Designing an antibody Fv against a Sphingomonadales ABM domain-containing protein

Target sequence: MADKGFAVLYRWTIEPGHETQFVERWKETTGELRDLHGGLGSCLTREAGGDYVAFARWPSREVRDRAMEQRVTSERPAYVLSFTQTELAVETDMLVPVKGKD

Starting Fv, with the heavy and light chains each numbered sequentially: VH: QVQLVQSGAEVRKPGASVTVSCKTSGYTITNHYMVWVRQAPGQGLEWMGVISKSGTFTYFAQKFKGRVTLTRDTSTSTVFMELSSLRSDDTAIYYCARRRGKYDSSSDDDLRGFWGQGTLVTVSS VL: DIVMTQSPLSLPVTPGEAASISCRSSQSLLLNEDRNQLDWYLQKPGQSPQLLIYLGSNRYTGVPHRFSGSGSGTEFTLKISRVEAEDVGVYYCMQSFPLDTFGQGTKVEIK

All structures and binding outcomes here are computed predictions, and none has been measured.

The first design combines heavy F57V, heavy G101Y and light P98L, and it ranks level with the starting baseline. In CDR-H2, V57 gives up the phenylalanine's packing on target R25, E28, E32 and R71, while Y101 in CDR-H3 only grazes the target. In CDR-L3, L98 keeps target H37 and trades G38 for R66 and Q70. Gains and losses may cancel, and the baseline stays.

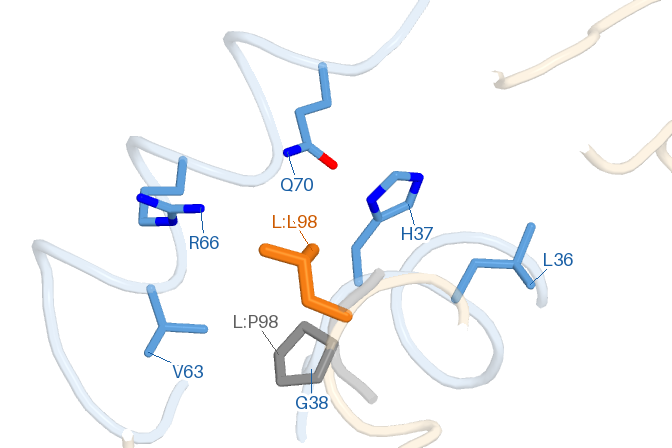
Light P98L near target H37, R66 and Q70, with the old side chain gray, the new one orange and target residues blue. Only one of the repeated predictions is pictured each time, with dashes for its possible hydrogen bonds; the text goes by what most predictions agree on, which may be fewer bonds.

Heavy G101F, heavy Y103K and light L31F together rank far lower. In the baseline, heavy Y103 in CDR-H3 lies against target R34, and light L31 in CDR-L1 against target P59. The mutant has no reliable modelled pose, so the cause cannot be traced.

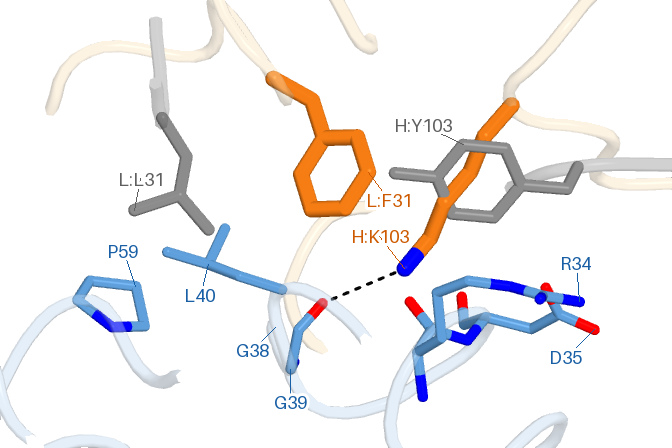
Heavy Y103K and light L31F, with target R34, D35, L40 and P59.

A design with heavy S52R, R99L and Y103H is predicted to be severely damaging. It replaces a CDR-H2 serine hydrogen-bonded to target E32, a CDR-H3 arginine packed on target L36, and the tyrosine against target R34. Again the pose is uncertain, and no single mutation can be blamed.

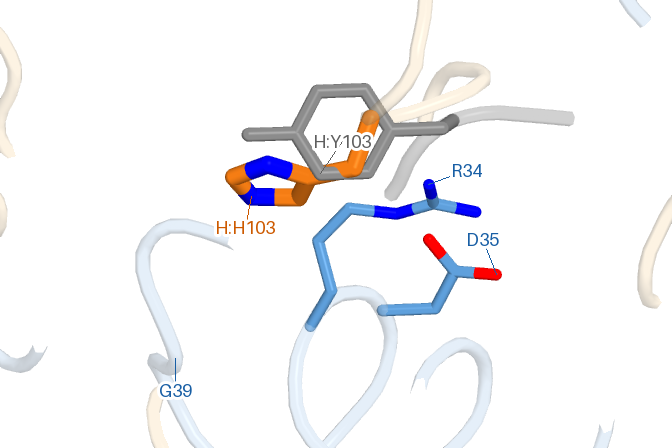
Heavy Y103H beside target R34, D35 and G39.

Light L99A alone is predicted to weaken binding. This CDR-L3 leucine packs on target L36 and H37, where a helix ends, and makes a backbone hydrogen bond with L36. The mutant cannot be placed with confidence, but alanine could in principle keep that bond, so the lost nonpolar surface is the likelier cause.

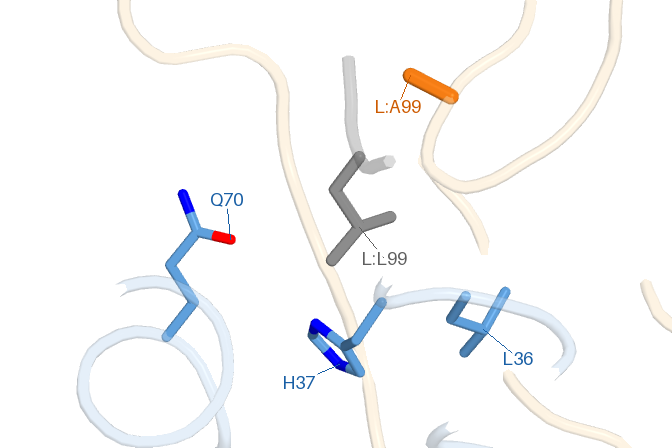
Light L99A with target L36, H37 and Q70.

Heavy Y33N, in CDR-H1, also ranks worse. The tyrosine hydrogen-bonds to target D35 and packs on both D35 and L36. No dependable pose emerges for asparagine, which can donate a hydrogen bond but probably lacks the reach and flat surface to do both jobs.

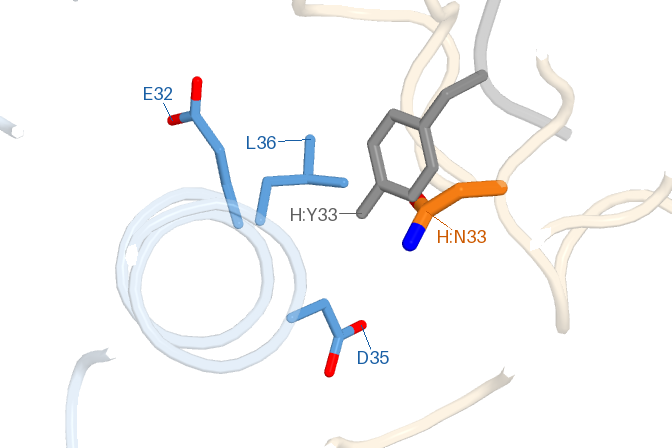
Heavy Y33N with target E32, D35 and L36.

Three CDR-H2 mutations, heavy S52G, F57I and T58N, are predicted to be tolerated, without gain. G52 loses the hydrogen bond to target E32, and I57 packs on target T29 instead of the phenylalanine's partners. N58 retains the backbone hydrogen bond with target V72, which needs no particular side chain. This part of the loop appears adaptable, and the baseline is unchanged.

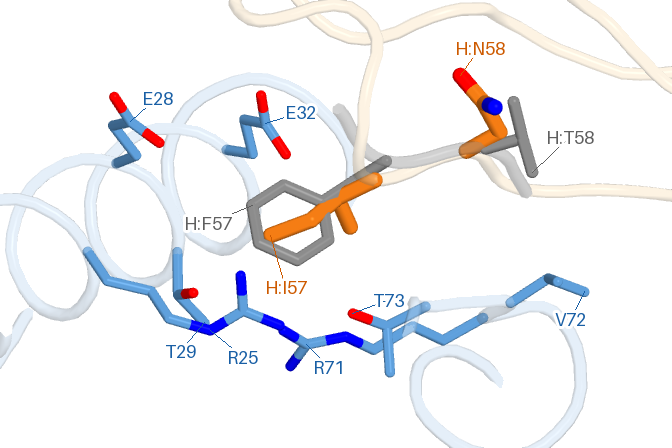
Heavy F57I and T58N among target E28, T29, E32 and V72.

Light N32Y is computed to be unfavorable. The CDR-L1 asparagine packs on L40, in a target strand. Tyrosine may fit poorly there, but with no trustworthy pose there are no contacts to confirm it.

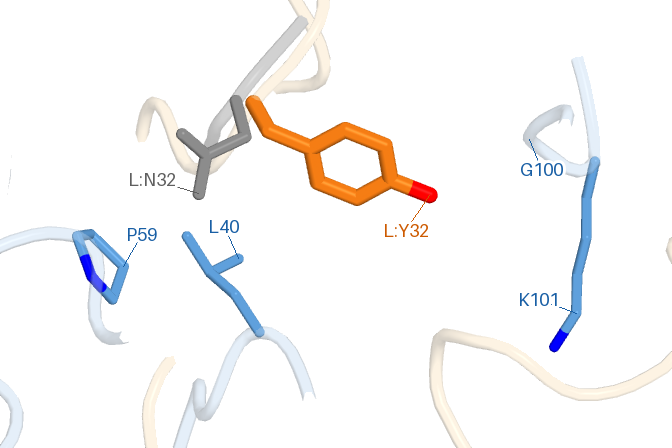
Light N32Y near target L40 and P59.

Heavy D104H with light N32I and L99M ranks lower. H104 removes a CDR-H3 negative charge near target D35, and I32 still packs on target L40. M99, however, loses the leucine's packing and backbone bond and only brushes target Q70. That loss would fit the alanine result, though this design does not isolate it.

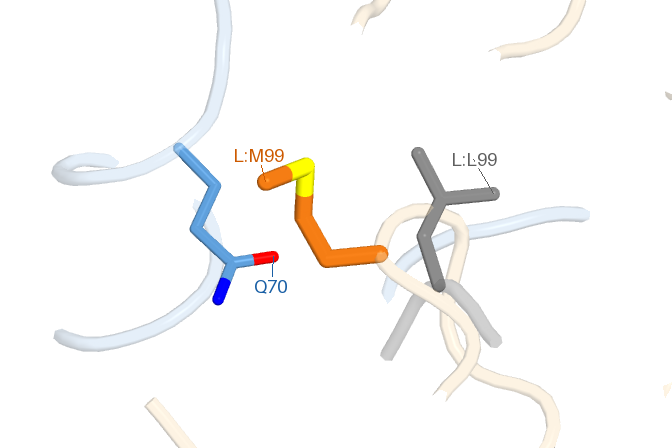
Light L99M and target Q70, with the old binder laid onto the new pose.

Combining heavy Y59F, heavy G101D and light N32F leaves the ranking essentially unchanged. Without its hydroxyl, F59 in CDR-H2 drops the hydrogen bonds to target E32 and R71, yet its ring packs on target L36, H37 and R71. D101 has no stable contact, and F32 hardly reaches target L40. The ring at heavy 59 may matter more than the hydroxyl. None of these is kept.

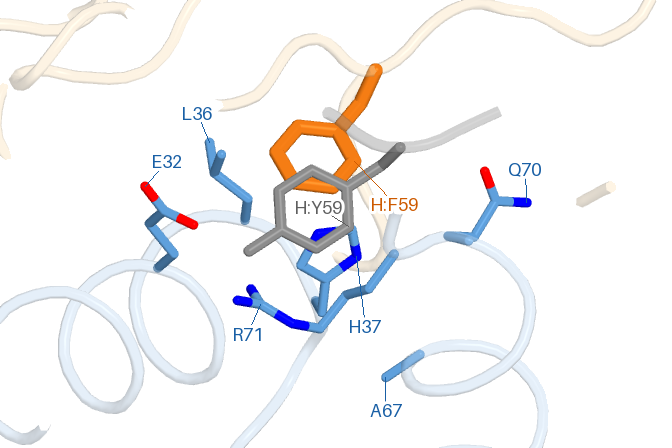
Heavy Y59F surrounded by target E32, L36, H37 and R71.

Heavy G101K is predicted to strengthen binding greatly, and it becomes the baseline. The glycine only skimmed target D35, and the lysine has no persistent target contact, so direct contacts do not explain the gain. Elsewhere, heavy D104 no longer sits close to the like-charged target D35, and heavy F57 shifts from target E28 toward T73. Lysine may act through the shape or net charge of CDR-H3, which faces an acidic stretch of helix.

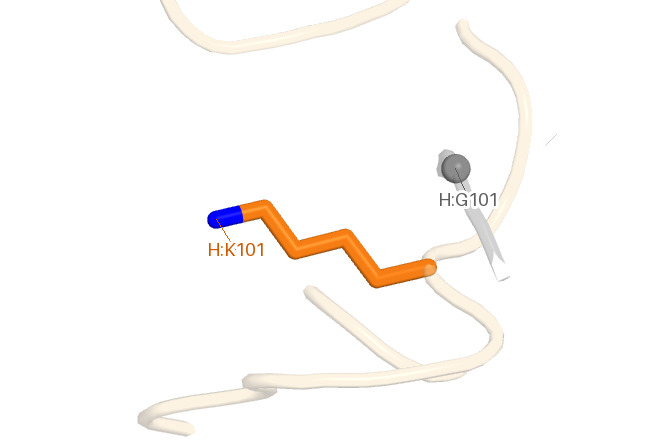
Heavy G101K with the old binder laid onto the new pose and no target residue close enough to draw.

At the next position, heavy K102N ranks far worse. The lysine hydrogen-bonds to the backbone of target D35. Asparagine actually makes broader contact, packing on target D35 and L36 and bonding to the backbone of D35, H37 and G38. However, heavy F57 loses target R71 and T73, and heavy Y59 loses target Q70. That shift, or the missing positive charge, may outweigh the local gains.

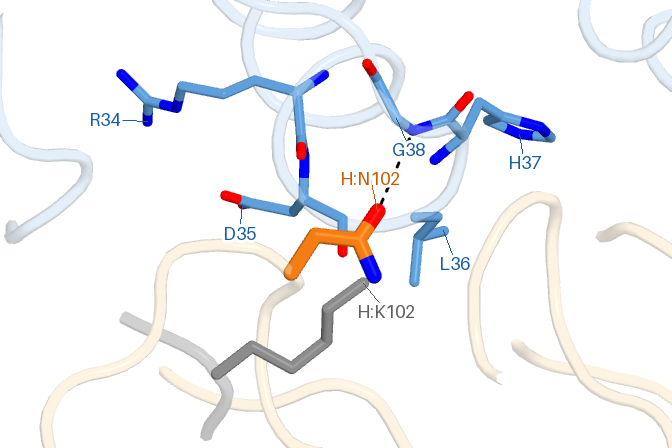
Heavy K102N along target R34 to G38, with the old binder laid onto the new pose.

Heavy T56R with light N32I and P98S is predicted to be advantageous, and all three join the baseline. In CDR-H2, R56 turns a glancing contact with target E28 into a salt bridge, despite lying near the positive target R25. I32 packs on target L40, which the asparagine had come to touch only lightly, a natural pairing of aliphatic side chains. S98 exchanges proline's packing on target H37 for a hydrogen bond to Q70, and neighboring light F97 gains a backbone bond with target G38. Each change is plausible, but their shares of the gain are unknown.

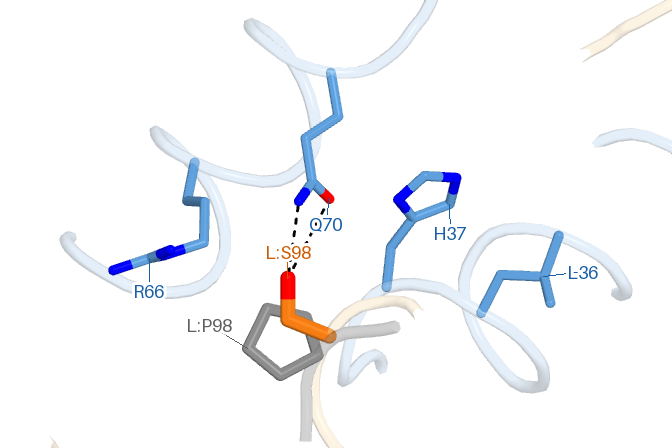
Light P98S with target H37, R66 and Q70.

The reversion heavy K101G ranks lower than this baseline. Glycine again only grazes target D35, while heavy L111 in CDR-H3 loses its packing on target D102. Since the lysine had no lasting contact to lose, the result supports an indirect role for it.

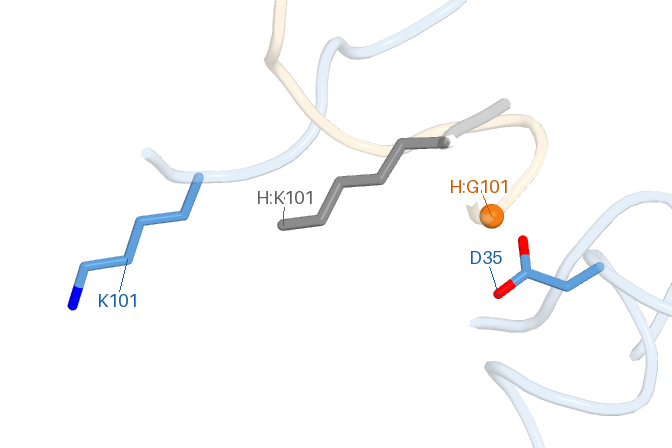
Heavy K101G near target D35 and K101.

Heavy S54N, heavy S105D and light F97H are together computed to be unfavorable. N54 in CDR-H2 keeps the hydrogen bond to target E28, and D105 in CDR-H3 adds a salt bridge to target K101. H97 holds the backbone bond with target G38 but stops packing on it. Heavy D104 also loses the salt bridge it makes with target R34 in the baseline, so new charge pairs may come at the expense of existing ones.

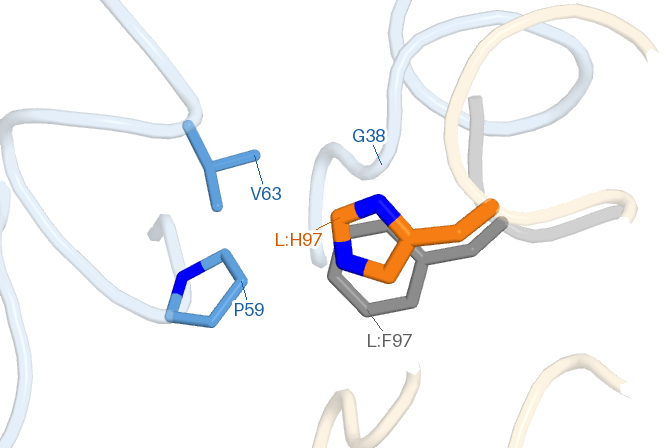
Light F97H with target G38, P59 and V63.

The framework mutation light Y54W ranks about the same and is not adopted. Tyrosine packs on D102, the target's C-terminal residue, whereas tryptophan makes no steady contact, and heavy L111 loses that residue too. This packing seems to contribute little.

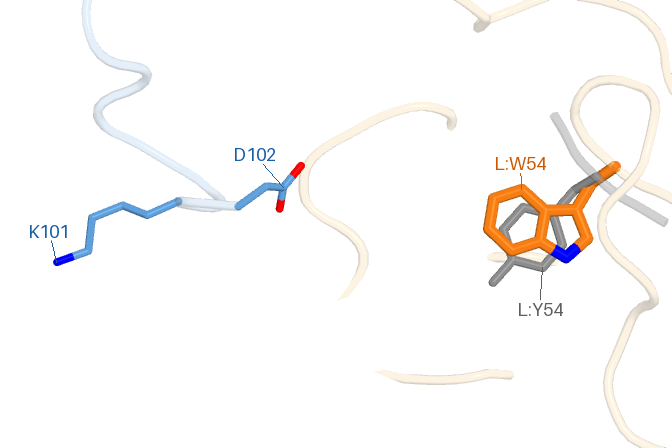
Light Y54W beside target K101 and D102.

Heavy F57R, K101G and K102N together are predicted to be tolerated, and the baseline stands. R57 packs on target E32 and R71 in place of E28 and E32, though it shares R71's charge. G101 skims target D35, and N102 packs on D35 and bonds to its backbone. Both lysine replacements were damaging separately, and the contacts do not explain why this combination escapes. Their effects appear to depend on context.

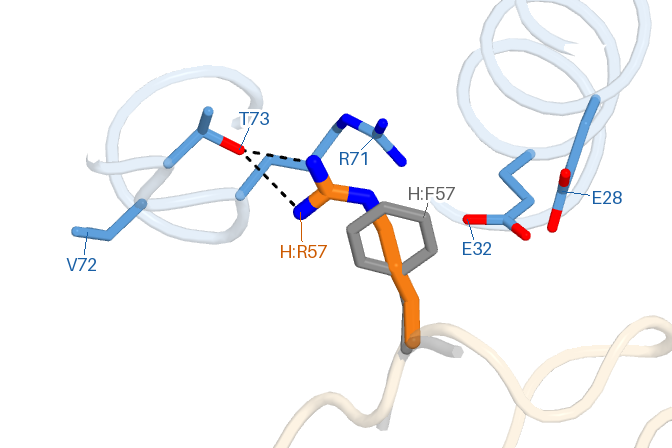
Heavy F57R with target E28, E32 and R71.

Heavy R99Q, heavy L111F and light F97R rank much worse. Q99 loses the arginine's hydrogen bond to the target D35 backbone and its packing on L36, and F111 leaves target K101 and D102. R97 keeps the backbone bond with target G38 but loses the ring's packing on G38 and V63. The salt bridge from heavy D104 to target R34 also disappears. Any of these losses could contribute.

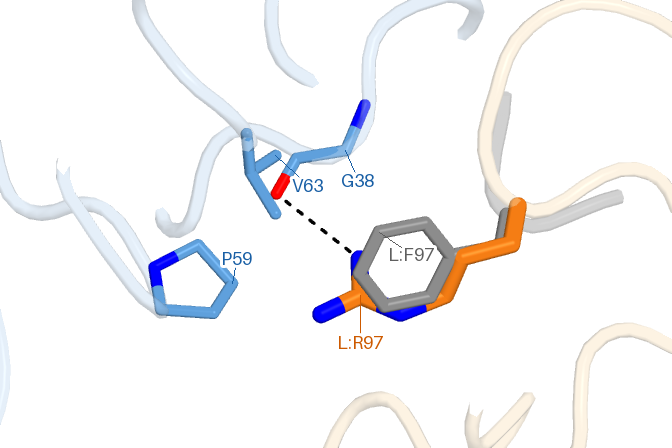
Light F97R with target G38, P59 and V63.

The best design carries heavy T56R and G101K with light N32I and P98S. It ranks far higher than the start and has a confidently modelled interface.

Its sequence: VH: QVQLVQSGAEVRKPGASVTVSCKTSGYTITNHYMVWVRQAPGQGLEWMGVISKSGRFTYFAQKFKGRVTLTRDTSTSTVFMELSSLRSDDTAIYYCARRRKKYDSSSDDDLRGFWGQGTLVTVSS VL: DIVMTQSPLSLPVTPGEAASISCRSSQSLLLIEDRNQLDWYLQKPGQSPQLLIYLGSNRYTGVPHRFSGSGSGTEFTLKISRVEAEDVGVYYCMQSFSLDTFGQGTKVEIK

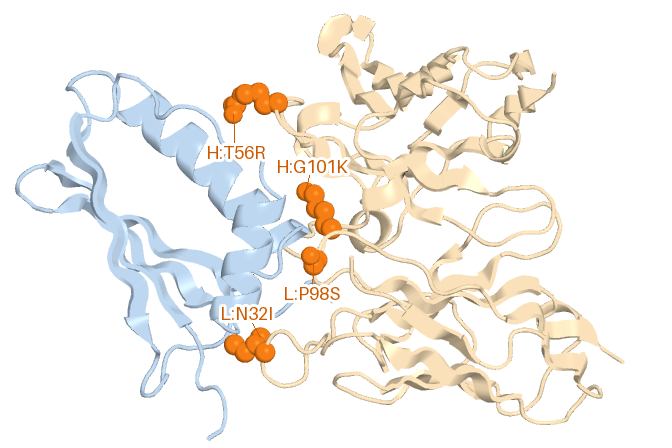
The final complex, with the target pale blue, the binder pale orange and side chains that differ from the start as orange spheres.

The predictions favor a binder centered on the target helix from E28 to L36 and the loop that follows. Single mutations support a tyrosine at heavy 33, against target D35 and L36, a leucine at light 99, and lysines at heavy 101 and 102, although K101 seems to act indirectly and both lysines depend on context. Evidence from combinations favors arginine at heavy 56 for target E28, isoleucine at light 32 for target L40, and a small hydrogen-bonding residue at light 98 for target Q70.

With less certainty, the predictions also favor keeping a ring at heavy 59, heavy R99 by target L36, heavy Y103 and D104 at target R34, and light F97 on target G38 and V63, since every design that replaced one of the last four ranked lower. Heavy 57 and light 54 look more permissive. The changes to avoid are shrinking heavy Y33 or light L99, placing tyrosine at light 32, and removing either heavy lysine on its own, even when the replacement makes more contacts.